Q: The target is thioredoxin from Thermosphaera aggregans: MYELNSREEFERALTANELVIIEYYYPGSKESSILSETIKELEKHIDPNIFVCKVNALREDITGEKLSPTPLIRVYYKGAMIFEQKGVFENLDLNVQVLRRGIRSTLASKGVKIRV

The starting minibinder is: SARDRIDGMLRRIEALLGDPDGLIDALIELDPADFAVADALMDGEISVEEYRRYVRRLDAFLERLLAALRRHAPDETEAIREVEDIAEQNKED

The two are predicted to dock like this:
């Protein structure tokens, strides 16, 4: 999974890609490790043009915000956040199902036809 | 409770599905219901088994909505296409 290592990369990810999935991770977090595995599984099923990446949530200089210490996933469409989910379950298949349904519902409500 | 809130949302969707003039409103209410079920799971207010049962009910409502749209509002081509797309993607789960 590509890691965003600068504010420029973060902004480029949002402007250069129609749909972006960003994992906000905390180094050494078990929950972040589970979320990373969840996103790896998710990538097998989604539109290959979706840009999937991660950023260290402690890097306020990159994200532009101070975040709570919990795993976070955000989905951005044309540079705007359309979906956010905090937390993760131990069960990989459950995490994937919950994410896919949430993202699908969000995209459908906006008339966006991108496979998730 | 989260269960009471979800059950109320599902009863409303079911009532809307029984009304040919309520089908677009049923479509609009499906997304909030899906989010409420997911939120309740994430908050620990319902079990995984309850989540899966609610999801199966929502998927069944979506199929009923598609059939009702085709029968009673076939000119709602955008809504029909939207429901077809969601139903197809959900079957991949």
């Amino acid at each position: 999974m590509y890691e965003l290592n600068s504010r420029e990369e973060f902004e480029r990810a949002l402007t250069a890609n129609e749909l972006v999935i960003i994992e906000y991770y905390y180094p050494g977090s078990k929950e972040s490790s589970i979320l990373s595995e969840t996103i790896k599984e998710l990538e097998k099923h989604i539109d290959p043009n979706i840009f999937v990446c991660k950023v260290n949530a402690l890097r306020e200089d990159i994200t532009g915000e101070k975040l709570s210490p919990t795993p976070l996933i955000r989905v951005y469409y044309k540079g705007a956040m359309i979906f956010e989910q905090k937390g993760v379950f131990e069960n990989l298949d459950l995490n994937v199902q919950v994410l896919r349904r949430g993202i699908r519902s969000t995209l459908a409500s906006k008339g966006v036809k991108i496979r998730v | 409770s989260a269960r009471d809130r979800i059950d109320g949302m599902l009863r409303r969707i079911e009532a809307l599905l029984g009304d040919p003039d309520g089908l677009i409103d049923a479509l609009i209410e499906l997304d909030p219901a899906d989010f409420a079920v997911a939120d309740a799971l994430m908050d620990g207010e319902i079990s995984v088994e309850e989540y899966r049962r609610y999801v199966r009910r929502l998927d069944a409502f979506l199929e009923r909505l598609l059939a009702a749209l085709r029968r009673h509002a076939p000119d709602e081509t955008e809504a029909i296409r939207e429901v077809e797309d969601i139903a197809e993607q959900n079957k991949e789960d």

A: Every structure and effect described here is computed by a model that predicts and rates the interface, rather than measured.

Q: Binder Asp93, at the chain's end, forms salt bridges with target Arg100 and Arg104. What does Asp93Asn do?

A: It ranks far worse than the start. Asn93 merely rests against target Arg100, and binder Arg52 loses its hydrogen bond to target Gln97. Since the amide is similar in size, the missing negative charge is the likely cause.

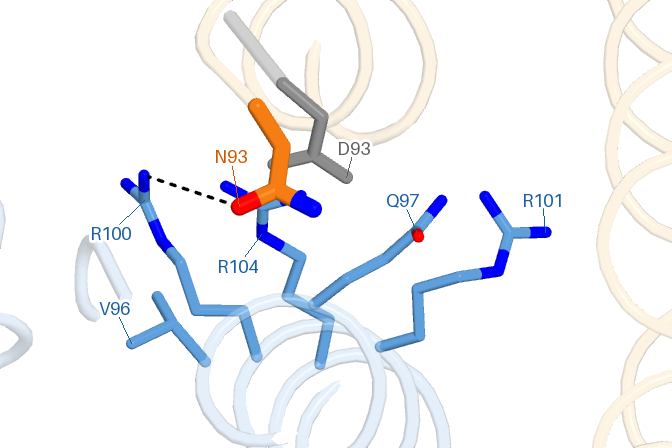
Asp93Asn near target Arg100 and Arg104, with the old side chain gray, the new one orange and target residues blue. Throughout, dashed lines are the polar contacts of just the one model drawn; some don't hold up in repeat predictions, and the text doesn't count them.

Q: Binder Tyr51, in helix 3, lies against target Leu94, Gln97 and Val98. How does Tyr51Phe fare?

A: The modelled interaction gets much weaker, and the binder cannot be placed reliably. Only a hydroxyl is removed, and the contacts do not explain why that costs so much.

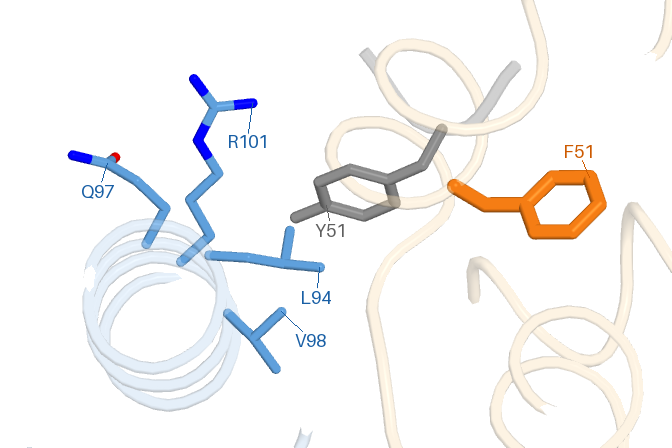
Tyr51Phe beside target Leu94, Gln97 and Val98.

Q: Binder Ala38 grazes target Val98, Arg52 hydrogen-bonds to target Gln97, and Asp59 forms a salt bridge with target Arg101. What about Ala38Gln, Arg52Thr and Asp59Ser together?

A: This variant underperforms in silico. Gln38 hydrogen-bonds to target Gln85 and the Val98 backbone, but Thr52 has no lasting contact and Ser59 only brushes target Arg101. The lost polar pairings may outweigh the new ones, though the substitutions cannot be judged separately.

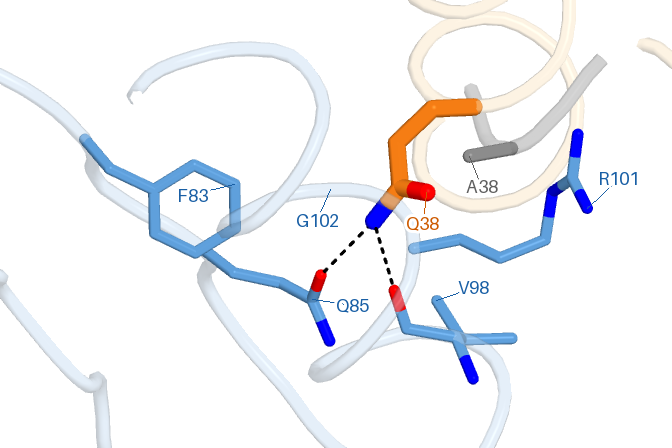
Ala38Gln near target Phe83, Gln85 and Val98.

Q: In helix 2, binder Leu41 leans on target Phe89. What happens with Leu41Glu?

A: It is predicted to destabilize the complex greatly, leaving no dependable binding arrangement. A carboxylate is costly to remove from water and probably suits this nonpolar patch poorly.

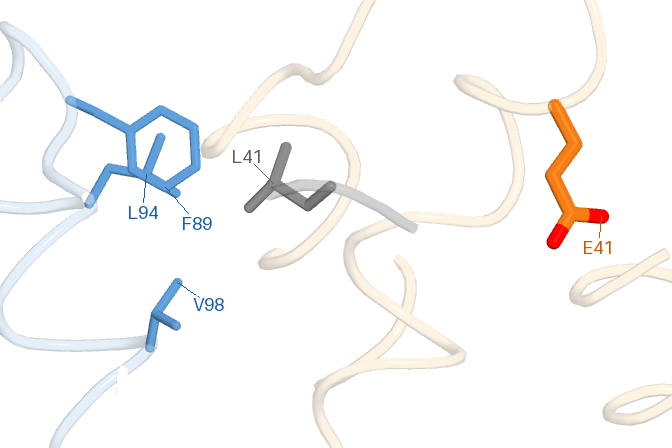
Leu41Glu overlaid on the earlier pose, near target Phe89, Leu94 and Val98.

Q: Binder Val48 touches target Leu94, and Asp59 pairs with target Arg101. Binder Gln89, in helix 4, contacts target Arg104 through packing and a backbone hydrogen bond, and also bonds to the target's Val116 backbone. How do Val48Ile, Asp59Tyr and Gln89Trp do?

A: Together they rank far worse, and the binder's placement is uncertain. Added bulk or the loss of an acid could be responsible.

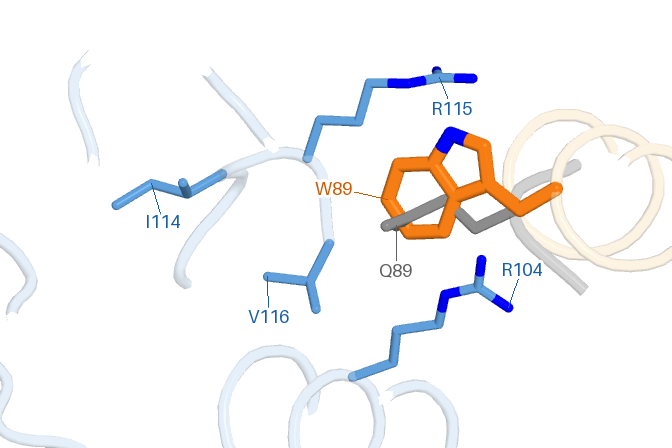
Gln89Trp beside target Arg104, Arg115 and Val116.

Q: Binder Asn90, also in helix 4, hydrogen-bonds to target Arg104. What does Asn90Asp bring?

A: The modelled interaction gets weaker. Asp90 does form a salt bridge with target Arg104, and binder Gln89 gains a hydrogen bond there, but binder Glu92 loses its bridge to target Arg100. The extra acid may disturb the existing charge network more than it adds to it.

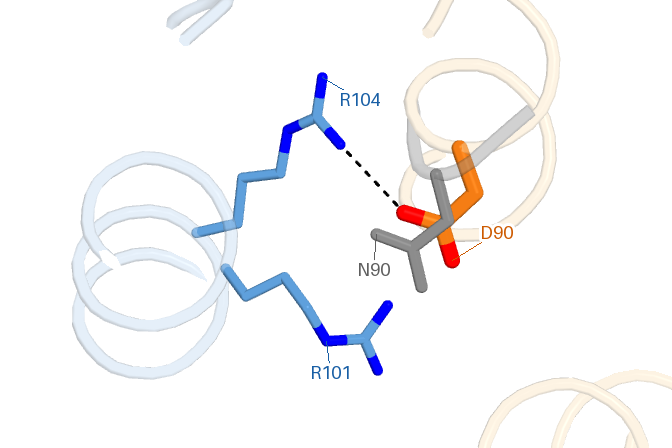
Asn90Asp near target Arg101 and Arg104.

Q: And Arg52Phe, replacing the binder's helix 3 hydrogen-bond partner for target Gln97?

A: It is predicted to be damaging. Phe52 settles against target Leu94, and among other shifts binder Glu78 gains a salt bridge with target Lys113. These gains apparently fail to replace what arginine provides.

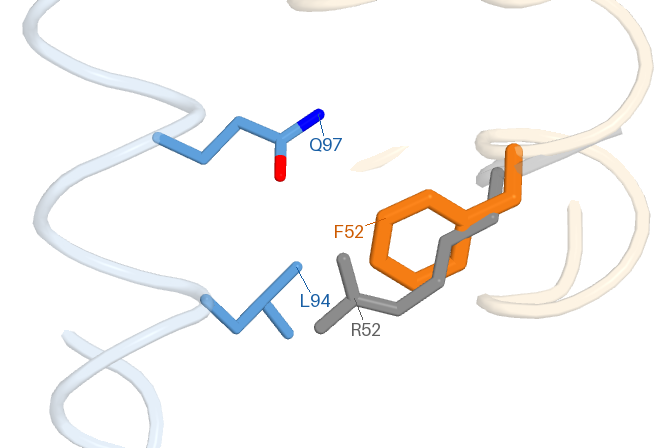
Arg52Phe beside target Leu94 and Gln97.

Q: Binder Phe35, in helix 2, nestles among target Phe83, Gly102, Ser105 and Thr106, while Leu41 meets target Phe89. What comes of Phe35Asn with Leu41Phe?

A: The pair underperforms badly in silico, yielding no trustworthy docking. Removing one ring may leave a gap, and adding the other may cause crowding, but neither effect is isolated.

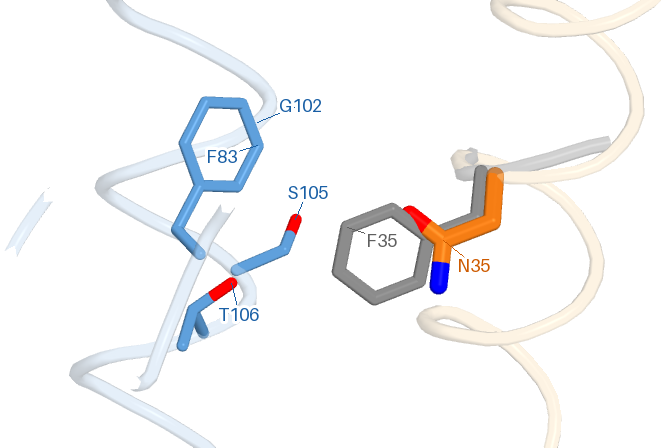
Phe35Asn overlaid on the earlier pose, among target Phe83, Gly102, Ser105 and Thr106.

Q: Binder Asp31, in helix 2, touches target Ser105, and Tyr51 covers target Leu94, Gln97 and Val98. What about Asp31Thr with Tyr51Val?

A: That ranks far worse, with no well-defined complex, so the start remains the running best. Valine probably cannot span the surface that tyrosine covers, although Thr31 may contribute too.

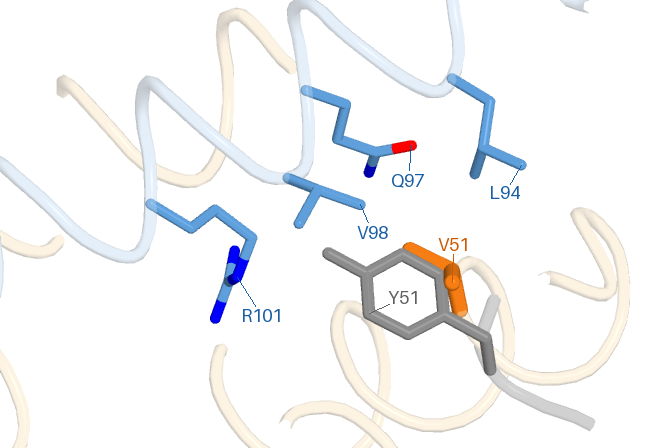
Tyr51Val overlaid on the earlier pose, near target Leu94, Gln97 and Val98.

Q: Binder Asp34, in helix 2, forms a salt bridge with target Arg101, and Gln89 engages target Arg104 and Val116. How do Asp34Thr and Gln89Val fare?

A: They are predicted to be very damaging. Thr34 touches target Arg101 and Ser105 without a charge pair, and Val89 keeps target Arg104 but loses Val116. Binder Asp93 also trades target Arg100 for Arg101. Losing these polar links plausibly explains the drop.

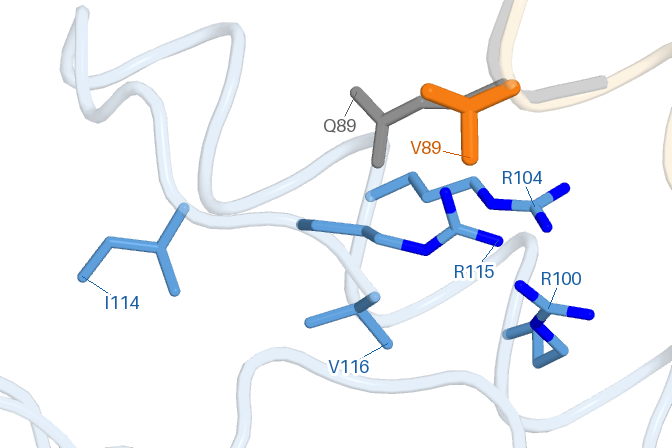
Gln89Val near target Arg104 and Val116.

Q: Binder Asp31 rests on target Ser105, Asp39 has no persistent target contact, and Asn90 bonds to target Arg104. What of Asp31Asn, Asp39Met and Asn90Arg?

A: This variant ranks better and becomes the running best, carrying all three forward. Asn31 adds a hydrogen bond to the target's Ser105 backbone, Met39 still lacks a steady partner, and Arg90 lies against target Arg101 despite their like charges. Binder Met42 shifts from target Phe89 to Phe83 and Val98, while binder Phe35 loses some packing. The new bond or the repacking may help, but no single substitution can take the credit.

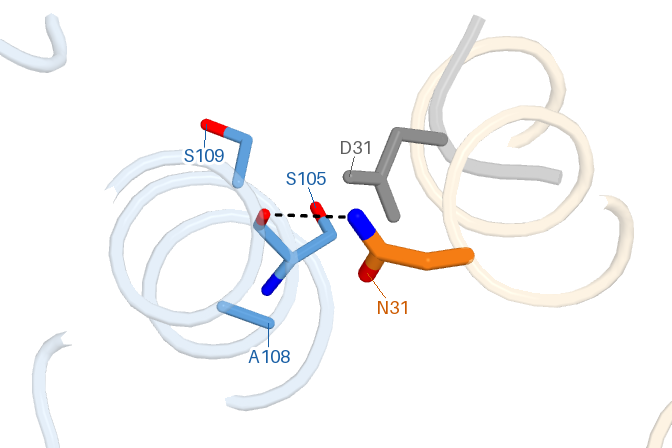
Asp31Asn beside target Ser105, Ala108 and Ser109.

Q: Now binder Asp34 pairs with target Arg101, binder Arg90 sits by that same arginine, and Glu92 pairs with target Arg115. What do Asp34His, Arg90Lys and Glu92Lys do?

A: The modelled interaction becomes far weaker than for the running best, and no reliable geometry emerges. Removing two acids and reversing the charge of one probably clashes with this arginine-rich surface.

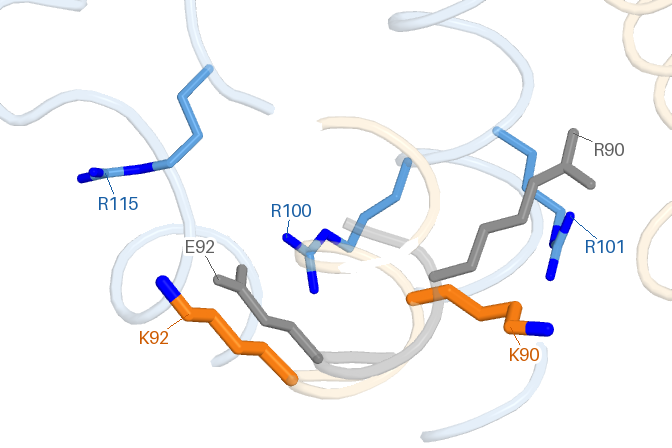
Glu92Lys and Arg90Lys near target Arg100, Arg101 and Arg115.

Q: Binder Phe35 now touches target Ser105, while in helix 3 Val48 meets target Leu94 and Val55 meets target Arg101. What about Phe35His, Val48Ser and Val55Pro?

A: They are predicted to destabilize the complex severely. His35 hydrogen-bonds to target Ser105, Ser48 hardly reaches target Leu94, and Pro55 contacts target Gln97 and Arg101. Proline may strain the helix and serine gives up nonpolar packing, though their shares are unknown.

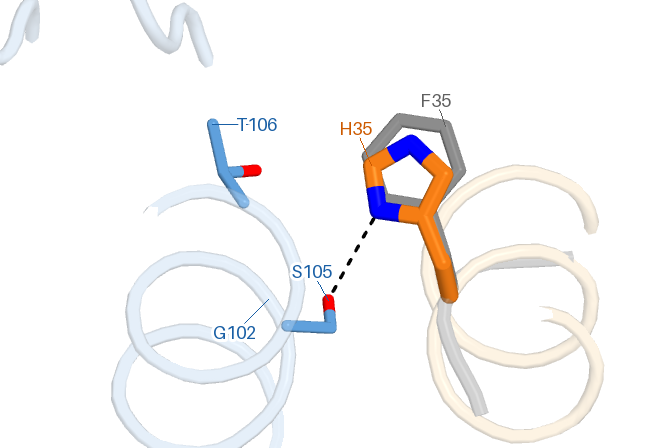
Phe35His among target Gly102, Ser105 and Thr106.

Q: Binder Asn31 bonds to target Ser105, Asp34 pairs with target Arg101, and Leu41 touches target Phe89. How do Asn31Leu, Asp34Gln and Leu41Glu compare?

A: They rank far worse, and the binder finds no convincing position. Leu41Glu is already very damaging alone in the earlier prediction, so it may suffice here, though the others also remove polar interactions.

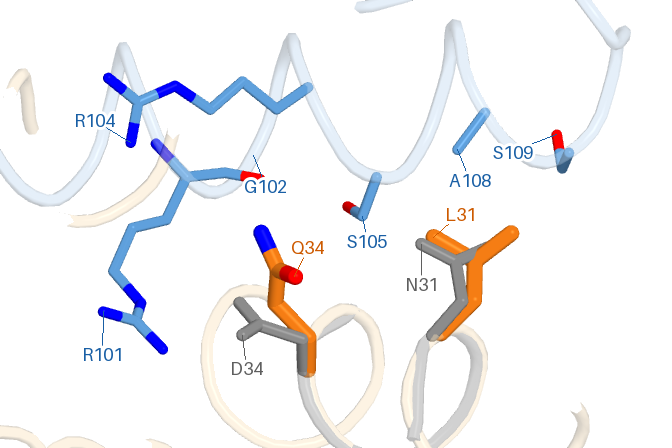
Asn31Leu and Asp34Gln overlaid on the earlier pose, near target Arg101 and Ser105.

Q: What does Leu41Val do at that same binder contact with target Phe89?

A: It outperforms the running best in silico and is kept. Val41 retains target Phe89 and also meets Val98. A compact, branched nonpolar side chain seems to fit this patch more comfortably than leucine.

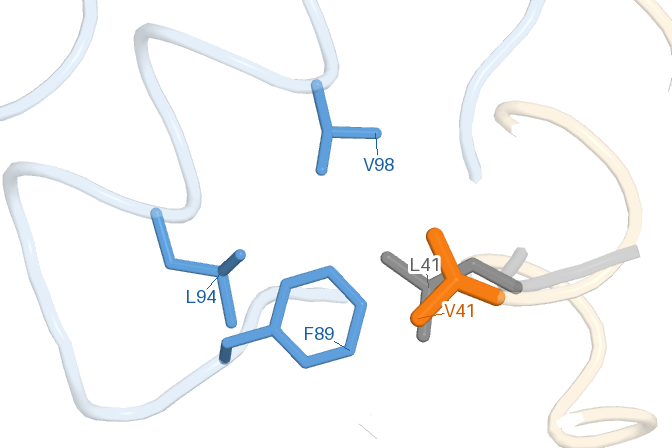
Leu41Val beside target Phe89, Leu94 and Val98.

Q: Binder Asp34 bridges to target Arg101, and Met42, in helix 2, lies on target Phe83, Gln85 and Val98. What follows from Asp34Glu with Met42Ile?

A: The pair is predicted to be advantageous, and both join the running best. Each keeps its predecessor's partners, while binder Asn31 and Phe35 lose contact with target Ser105. Longer reach or more rigid packing might help, but the contacts do not explain the gain.

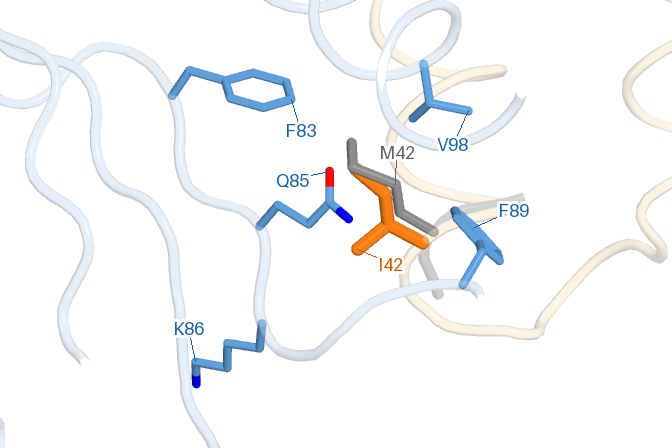
Met42Ile near target Phe83, Gln85 and Val98.

Q: Binder Tyr51 covers target Leu94, Gln97 and Val98, Arg52 now only skims target Leu94 and Gln97, and Asp93 bridges target Arg100 and Arg104. What about Tyr51Phe, Arg52Tyr and Asp93Val?

A: This variant ranks worse and is not kept. Phe51 holds the same contacts, Tyr52 leans on target Leu94, and Val93 touches target Arg100 with both salt bridges gone. The lost charge is a likely contributor, echoing Asp93Asn, though Tyr51Phe alone also ranks poorly.

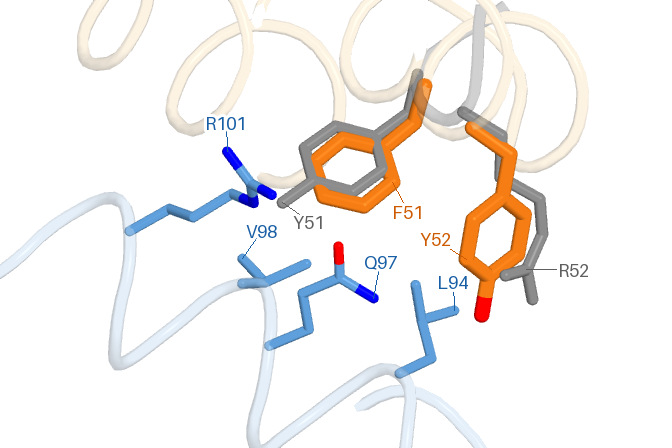
Tyr51Phe and Arg52Tyr beside target Leu94, Gln97 and Val98.

Q: Which design is best overall?

A: The one carrying Asp31Asn, Asp34Glu, Asp39Met, Leu41Val, Met42Ile and Asn90Arg, which ranks far better than the start and has a confidently predicted interface: SARDRIDGMLRRIEALLGDPDGLIDALIELNPAEFAVAMAVIDGEISVEEYRRYVRRLDAFLERLLAALRRHAPDETEAIREVEDIAEQRKED

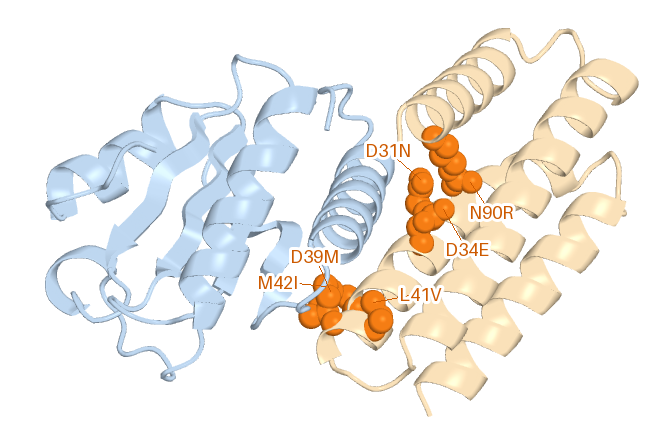
The whole final complex, with the target pale blue, the binder pale orange and side chains that differ from the start as orange spheres.

Q: What does this target want from a binder?

A: The predictions favor a closely fitted nonpolar patch alongside acids that meet the target's arginines. Binder Phe35, Val41, Ile42, Val48 and Tyr51 together cover target Phe83, Phe89, Leu94 and Val98. Single substitutions support valine over leucine at binder position 41 and tyrosine over phenylalanine at 51.

On the charged side, binder Glu34 and Asp59 pair with target Arg101, binder Glu92 with target Arg115, and binder Asp93 with target Arg100 and Arg104. The case for an acid is clearest at 93. Binder Val55 and Gln89 add packing against target Arg101 and Arg104, respectively. Binder Asn31, Met39 and Arg90 are supported only as a group, as are Glu34 and Ile42.

The predictions disfavor an acid at binder position 41, a neutral residue at 93 and phenylalanine at 52, as well as combinations that strip the paired acids, replace Phe35 or put proline in helix 3. Nor do they reward every added salt bridge: Asp90 makes one and still ranks worse, so a new contact has to be weighed against what it displaces.